A lysine on a loop of the target, a MaoC-like domain-containing protein from the Parcubacteria group, sits among three acidic side chains of the starting antibody Fv. From there the site runs across neighbouring strands to helical residues at its other end. All structures and rankings here are computed, and no experiment supports them.

Target sequence: MNAKELSFDEIKVGDNASFYRVFMEDEVMKFAELSGDMNPLHTDISYAEGTQFKQRLVHGMLLGSLCSRFVGMCIPGKRCLYLSQNLSFKNPVFIGDEIEVVGTVIFKSEATKILTINIVMKKGKDVVVLGEAKVQVI

Starting Fv: VH: QVQLVQSGAEVKKPGASVKVSCKAFGYFPIDANLHWVRQAPGQGLEWVGWIEPEYGKTNYAQKFQGRVTMTRDTSISTAYMELSRLRSDDTAVYYCARLRHSEKQQAIWGQGTMVTVSS VL: DIQMTQSPSSVSASVGDRVTIACRASESINNYLNWYQQRPGKAPQLLIYAADDLESGVPSRFSGSGSGTDFTLTINSLQPEDFATYYCQQWNSAPYTFGGGTKLEIK

Modelled complex:
Amino acid sequence: MNAKELSFDEIKVGDNASFYRVFMEDEVMKFAELSGDMNPLHTDISYAEGTQFKQRLVHGMLLGSLCSRFVGMCIPGKRCLYLSQNLSFKNPVFIGDEIEVVGTVIFKSEATKILTINIVMKKGKDVVVLGEAKVQVI
Amino acid sequence: QVQLVQSGAEVKKPGASVKVSCKAFGYFPIDANLHWVRQAPGQGLEWVGWIEPEYGKTNYAQKFQGRVTMTRDTSISTAYMELSRLRSDDTAVYYCARLRHSEKQQAIWGQGTMVTVSS
Amino acid sequence: DIQMTQSPSSVSASVGDRVTIACRASESINNYLNWYQQRPGKAPQLLIYAADDLESGVPSRFSGSGSGTDFTLTINSLQPEDFATYYCQQWNSAPYTFGGGTKLEIK
Repeated sequence: MNAKELSFDEIKVGDNASFYRVFMEDEVMKFAELSGDMNPLHTDISYAEGTQFKQRLVHGMLLGSLCSRFVGMCIPGKRCLYLSQNLSFKNPVFIGDEIEVVGTVIFKSEATKILTINIVMKKGKDVVVLGEAKVQVI
Repeated sequence: QVQLVQSGAEVKKPGASVKVSCKAFGYFPIDANLHWVRQAPGQGLEWVGWIEPEYGKTNYAQKFQGRVTMTRDTSISTAYMELSRLRSDDTAVYYCARLRHSEKQQAIWGQGTMVTVSS
Repeated sequence: DIQMTQSPSSVSASVGDRVTIACRASESINNYLNWYQQRPGKAPQLLIYAADDLESGVPSRFSGSGSGTDFTLTINSLQPEDFATYYCQQWNSAPYTFGGGTKLEIK
């Protein structure tokens, strides 16, 4: 998969892209090791079964990494300097859930070449993550 | 616009293996799951598993674990389901399908492949 | 595994009737449930996405409702083409189990 290469002038407010992602146990465990977030809510089946969720959750920040995929690969893609990211975690995501990620350009600053991108991640109809990225097109 | 076309009917003996193909025509998002579902004659639908074509990740129903292998060849937009050590109760129509589990997905079913297992 | 109990297993009804089909999950599946129609010799077709969203091209006489564990498919003013078998399927967690089906027959 190759990153898109969009110039600032090619990008319009309202432009969007989307992709799907499923995180499996091996990927969650790799993120736990990489990040150091070994919380048993993500890593221990028995512990998670005893919670209100009844099964292990995908890390919120692992879901948040899909914002990096969106901006670095889709819009703007290759010519991206990632400046800031806000995230809200709205609903739990379990191992094996298929997540739809949609990003939409909601503002562009001509003076700075900065895009504001709204990112929504859903399981079915349920919003699981809301995000807002600010990226400069370089 | 998207269409899933499966390989033709198969007759197999117990103990053999079968490999069913499912070719996508038109736009086919490779990052969305492709499911396999079977239906024995006169019976209900039974989920076998899914394959995610981009990374080749799979998830199988426990009853098929160890006997089913799902693969894909993204260069020809084709997925495969192989079922080994066939038994007479594996006689069924096997469907590949896009199931709609997200807002933007379109539900699309292959025409089905009859697999008959008899001595 | 999440068990899906569909009732009734069959229904005899006349054109113009209102029919309801129930699907009960063994644990909460939120709204992660689809309804399918299957005509003899054909692949299933999606009717309802995520409990209550009517799929494009499906007649408005079909509706879905419910959340959690109890779900209903309703067909208002039955038409001749509606005589088929109906399945629910949960997709809250794998395995993505189907209900046992409801065969809708002409009376």

Antibody residues carry H: or L: for the heavy or light chain and are numbered sequentially along each. Target residues, such as that lysine, K125, have no prefix. Each mutant is made from the best design so far and compared with it, and a change is kept only if it ranks better.

The first mutant, L:D53E, lengthens a CDR-L2 aspartate that lies against K125 and forms a salt bridge with it. It ranks worse. The complex can no longer be modelled with confidence, but since the charge is unchanged, side-chain length probably matters here.

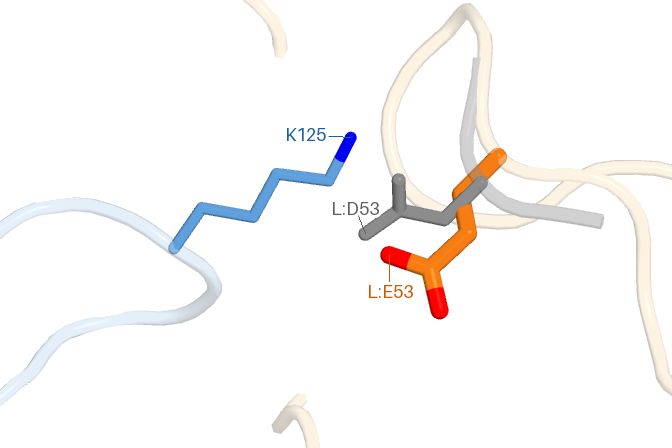
L:D53E beside K125, with the old side chain in gray, the new one in orange and the target in blue. In every panel, a dashed line is a polar contact in that particular model; the description keeps to bonds found in a majority of the models.

H:Y55F removes the hydroxyl from a CDR-H2 tyrosine that rests on R21. Computed binding goes up, and the change is kept. Phenylalanine still rests on R21, which suggests that the ring supplies the useful contact, while the hydroxyl may cost some desolvation with no hydrogen bond to the target in return.

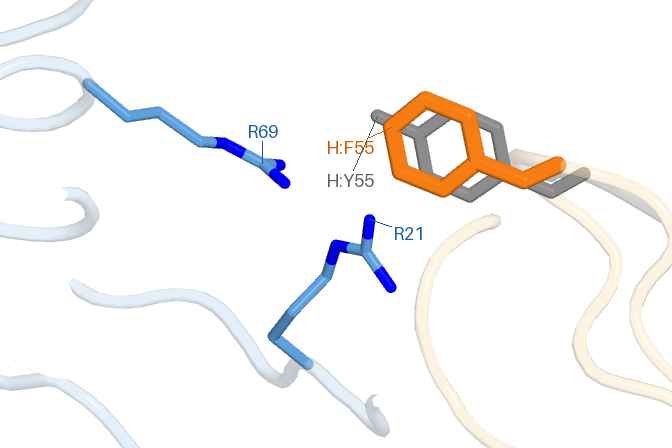
H:Y55F with target residues R21 and R69.

In CDR-L2, L:A50D puts an acid in place of a small alanine touching K125. The change is expected to hurt. The aspartate keeps that contact and makes a backbone hydrogen bond to K125, but H:E52 loses V22, H:S102 loses E100 and H:E103 loses K125. Fitting a larger side chain here may shift the heavy chain.

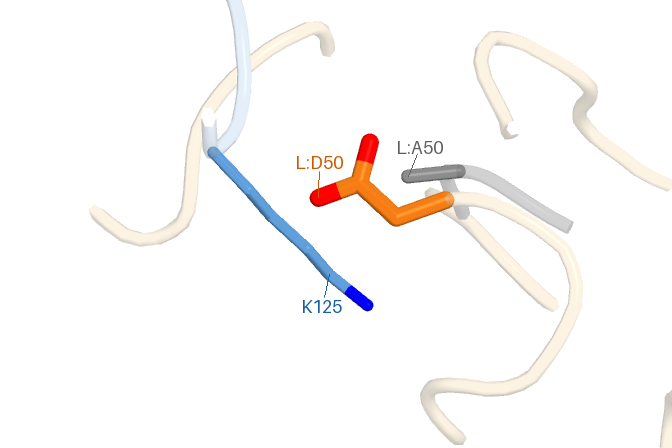
L:A50D next to target K125.

H:F55I trades the ring lying on R21 for a branched aliphatic side chain. This mutant ranks far worse and yields no reliable pose. Hydrophobicity alone seems insufficient, perhaps because a flat aromatic face suits arginine in a way that isoleucine cannot.

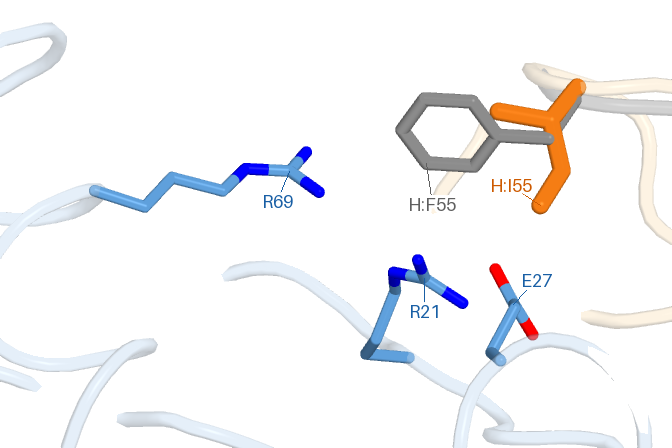
H:F55I laid onto the earlier design's pose, with R21, E27 and R69.

In CDR-H3, H:Q105L replaces a glutamine that contacts Y20 and hydrogen bonds to E98. Computed binding is about level, so glutamine stays. Leucine keeps the Y20 contact without the bond, and H:N33 also loses its backbone bond to E98. However, H:H101 now bonds to E98 and H:S102 reaches Y20, which plausibly offsets the losses.

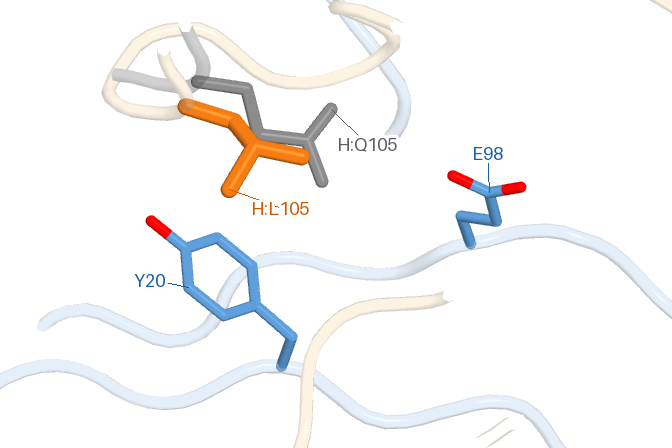
H:Q105L with target residues Y20 and E98.

L:A50K swaps the alanine against K125 for a long, positive side chain. Computed binding drops sharply, and the antibody's placement becomes uncertain. Repulsion from K125 may contribute, but as both charges do worse than alanine, limited room is the likelier common cause.

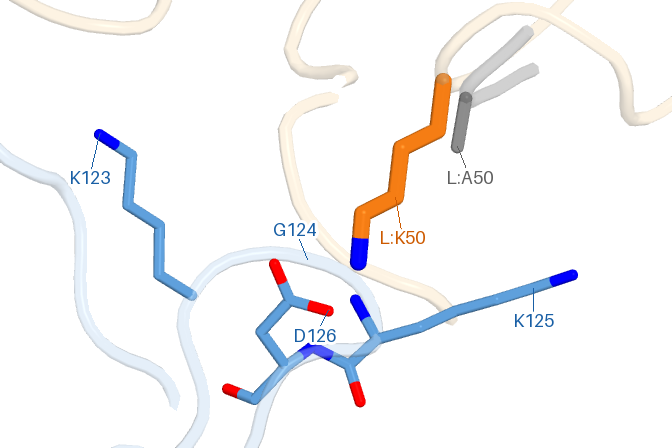
L:A50K beside the target loop from K123 to D126.

H:E103N shortens and neutralizes a CDR-H3 glutamate that lies along the K125 loop. It is expected to hurt badly. No dependable model of the complex emerges, though the glutamate's reach and its charge near the lysine may both count.

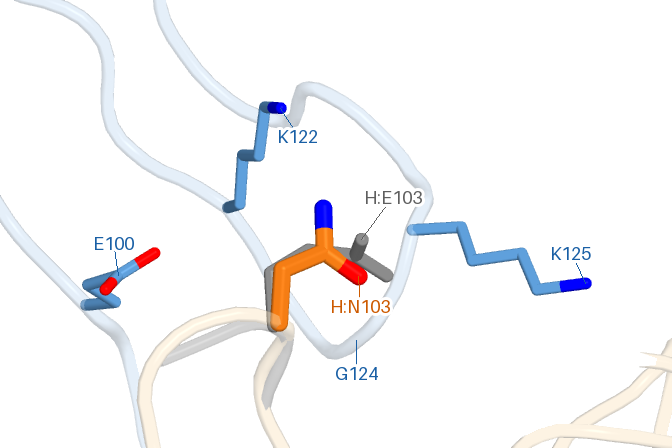
H:E103N with E100, K122, G124 and K125 of the target.

The CDR-H1 change H:N33D makes an acid of an asparagine that has a backbone hydrogen bond with E98. The mutant ranks far worse, with no trustworthy pose. The two side chains are nearly identical in shape, so repulsion from the negative E98 is the likely reason.

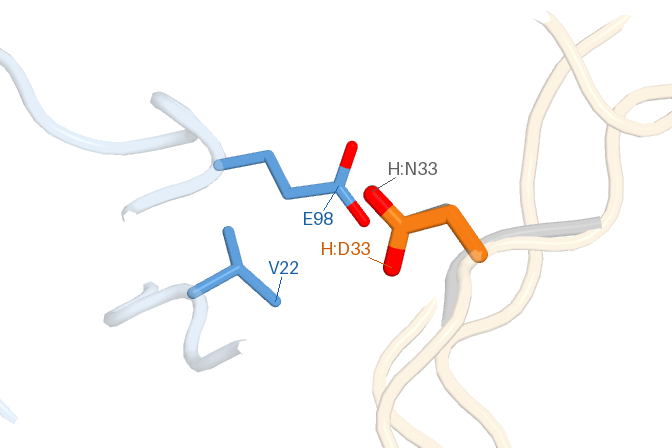
H:N33D laid onto the earlier design's pose, with V22 and E98.

H:K104R alters a CDR-H3 lysine that touches E100 and V102 and has a backbone hydrogen bond with E100. It ranks better and is carried forward. Arginine retains all of this, adds a hydrogen bond to N16 and lies against S18, while H:S102 gains Y20. Its broad guanidinium group apparently spans more of the strand surface with the same charge.

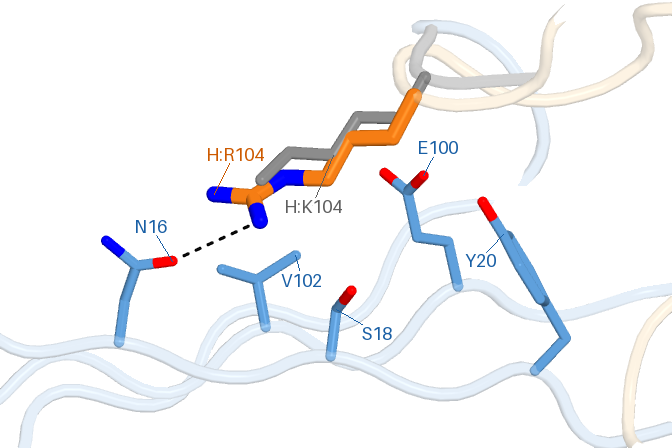
H:K104R with target residues N16, S18, Y20, E100 and V102.

H:H101G removes a CDR-H3 side chain that only grazes E98 and G124. Computed binding goes down. Glycine just brushes G124, and although L:N30 gains a bond to D126, H:R104 loses its bond to N16 and H:S102 leaves Y20. The histidine may support a loop shape that flexible glycine holds less well.

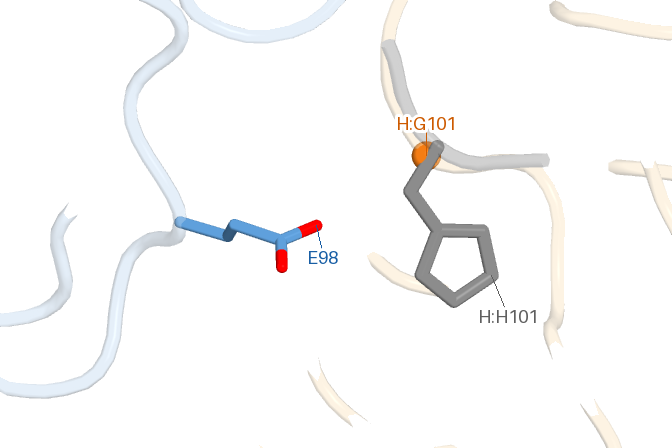
H:H101G near target E98.

In CDR-H2, H:K57H replaces a lysine that contacts M24 and E27 and forms a salt bridge with D26. The change is expected to help, and it joins the best design so far. Histidine gives up the salt bridge, keeps both other contacts and hydrogen bonds to E27; elsewhere, L:N30 bonds to D126. A compact polar ring fitted against M24 and E27 seems worth more than the charge pair.

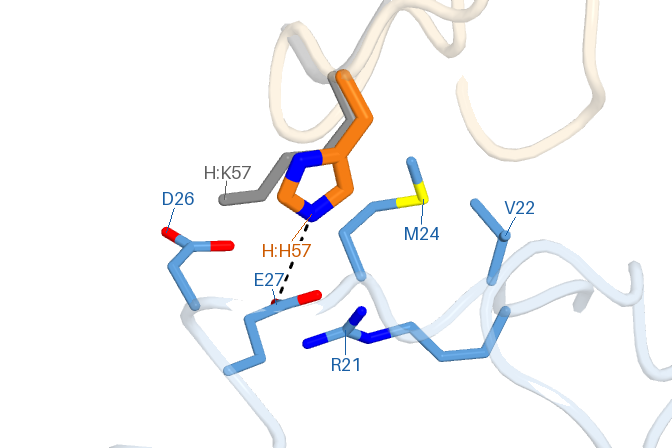
H:K57H with R21, V22, M24, D26 and E27 of the target.

H:F55E places a negative charge where phenylalanine meets R21. It ranks far worse. The glutamate finds no lasting partner on the target, and a new salt bridge between H:D31 and R69 does not make up the loss. As with isoleucine, the missing ring is the probable cause.

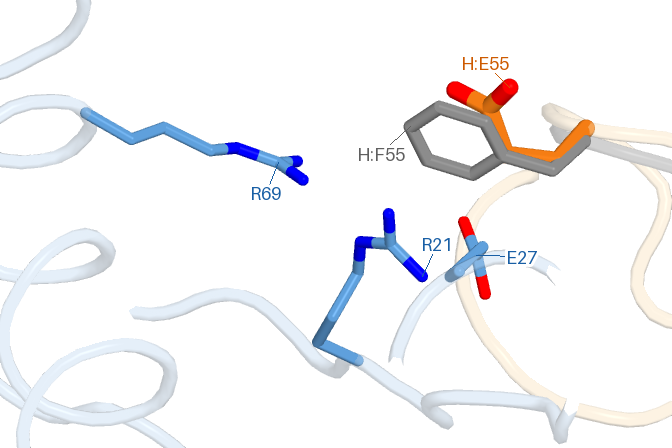
H:F55E with target residues R21, E27 and R69.

With H:E103Y, an aromatic side chain replaces the glutamate lying against G124 and K125. Computed binding falls. Tyrosine leaves both residues and only skims E100. Neither neutral replacement matches glutamate, consistent with a preference for a flexible acid beside this loop.

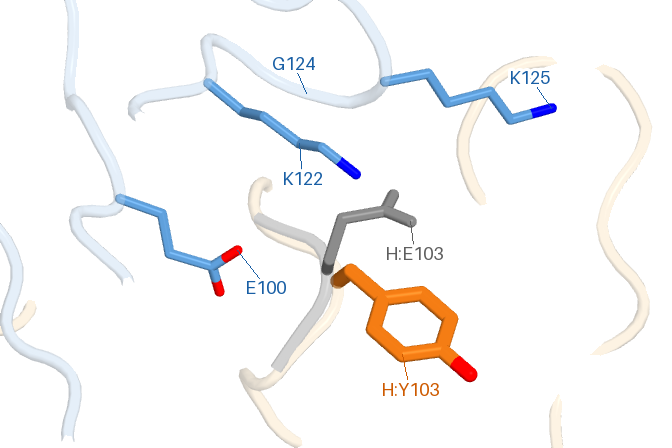
H:E103Y with target residues E100, K122, G124 and K125.

H:H57R puts a long, positive side chain in place of the histidine that touches M24 and E27 and bonds to the latter. This is expected to hurt considerably. Arginine forms a salt bridge with D26 but abandons M24 and E27, while H:N33 loses E98 and H:E52 loses V22. Both lysine and arginine reach D26 and rank below histidine, so local fit again appears to outweigh that pairing.

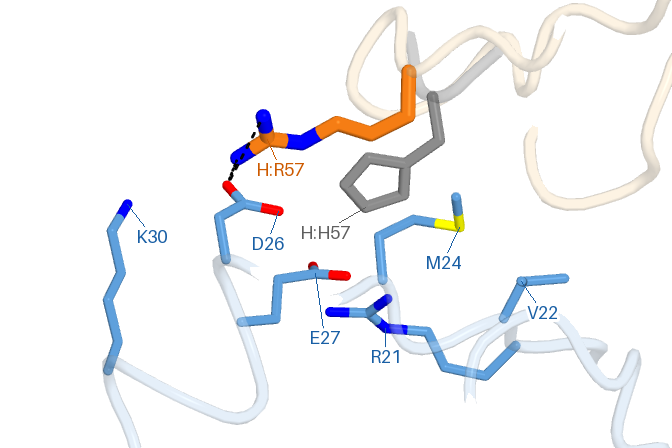
H:H57R with R21, V22, M24, D26, E27 and K30 of the target.

L:D53Y exchanges the aspartate paired with K125 for a neutral ring. The mutant ranks worse. Tyrosine still touches K125 but cannot form the salt bridge, and H:R104 loses S18, although H:D31 pairs with R69. Together with the glutamate result, this suggests that the position needs both negative charge and short reach.

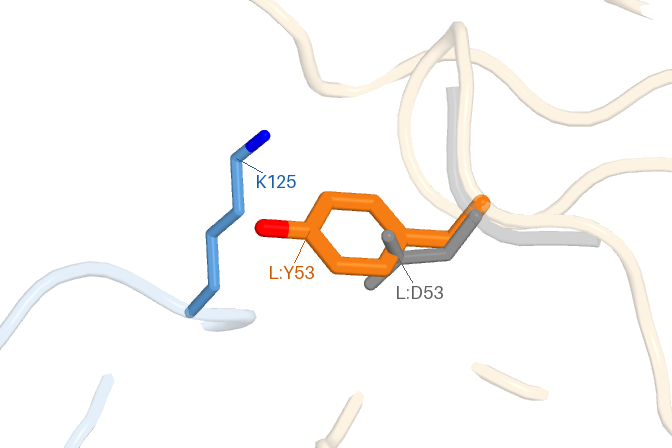
L:D53Y beside target K125.

H:E54F replaces a CDR-H2 glutamate that forms a salt bridge with R69. The ranking is essentially unchanged, and glutamate is retained. Phenylalanine contacts M1 instead, H:D31 takes over R69 and H:P29 meets Y20, while H:R104 loses S18 and L:N30 loses its bond to D126. The gains and losses may roughly cancel.

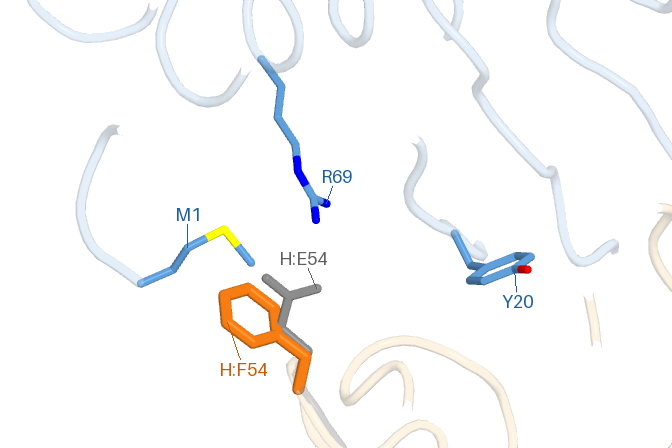
H:E54F with target residues M1, Y20 and R69.

The best design overall is H:Y55F + H:K57H + H:K104R. It ranks far better than the start, and its interface is predicted with confidence.

Final Fv: VH: QVQLVQSGAEVKKPGASVKVSCKAFGYFPIDANLHWVRQAPGQGLEWVGWIEPEFGHTNYAQKFQGRVTMTRDTSISTAYMELSRLRSDDTAVYYCARLRHSERQQAIWGQGTMVTVSS VL: DIQMTQSPSSVSASVGDRVTIACRASESINNYLNWYQQRPGKAPQLLIYAADDLESGVPSRFSGSGSGTDFTLTINSLQPEDFATYYCQQWNSAPYTFGGGTKLEIK

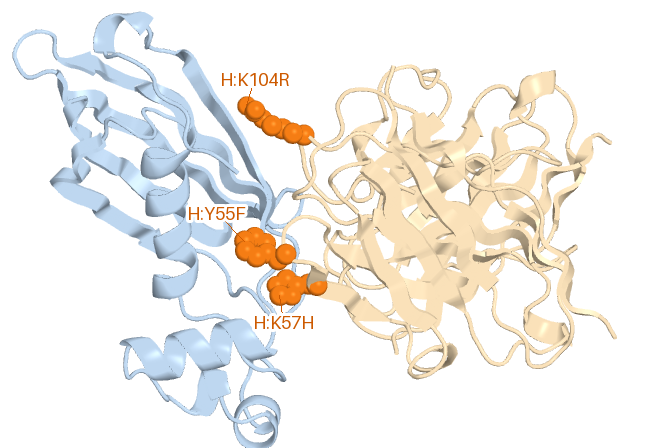
The whole final complex, with the target in pale blue, the antibody in pale orange and the side chains changed by H:Y55F + H:K57H + H:K104R as orange spheres.

For this target, the predictions favor surrounding K125 with closely fitted side chains: a short acid at L:53, a small residue at L:50 and a glutamate at H:103. Across the strands they favor arginine at H:104, reaching N16 and S18 as well as E100 and V102, with histidine retained at H:101 and a neutral asparagine at H:33 beside E98. In CDR-H2 they prefer rings, with phenylalanine at H:55 on R21 and histidine at H:57 against M24 and E27.

H:54 and H:105 each tolerate the one hydrophobic replacement tried. Other contacts, including L:D52 with K125, L:Y32 with D126 and H:W50 with V22 and M24, appear in both the starting and final models but are never varied. The predictions argue against bulk at L:50, an acid at H:33, glycine at H:101, neutral replacements at L:53 or H:103, and giving up either CDR-H2 ring simply to face a target charge with its opposite.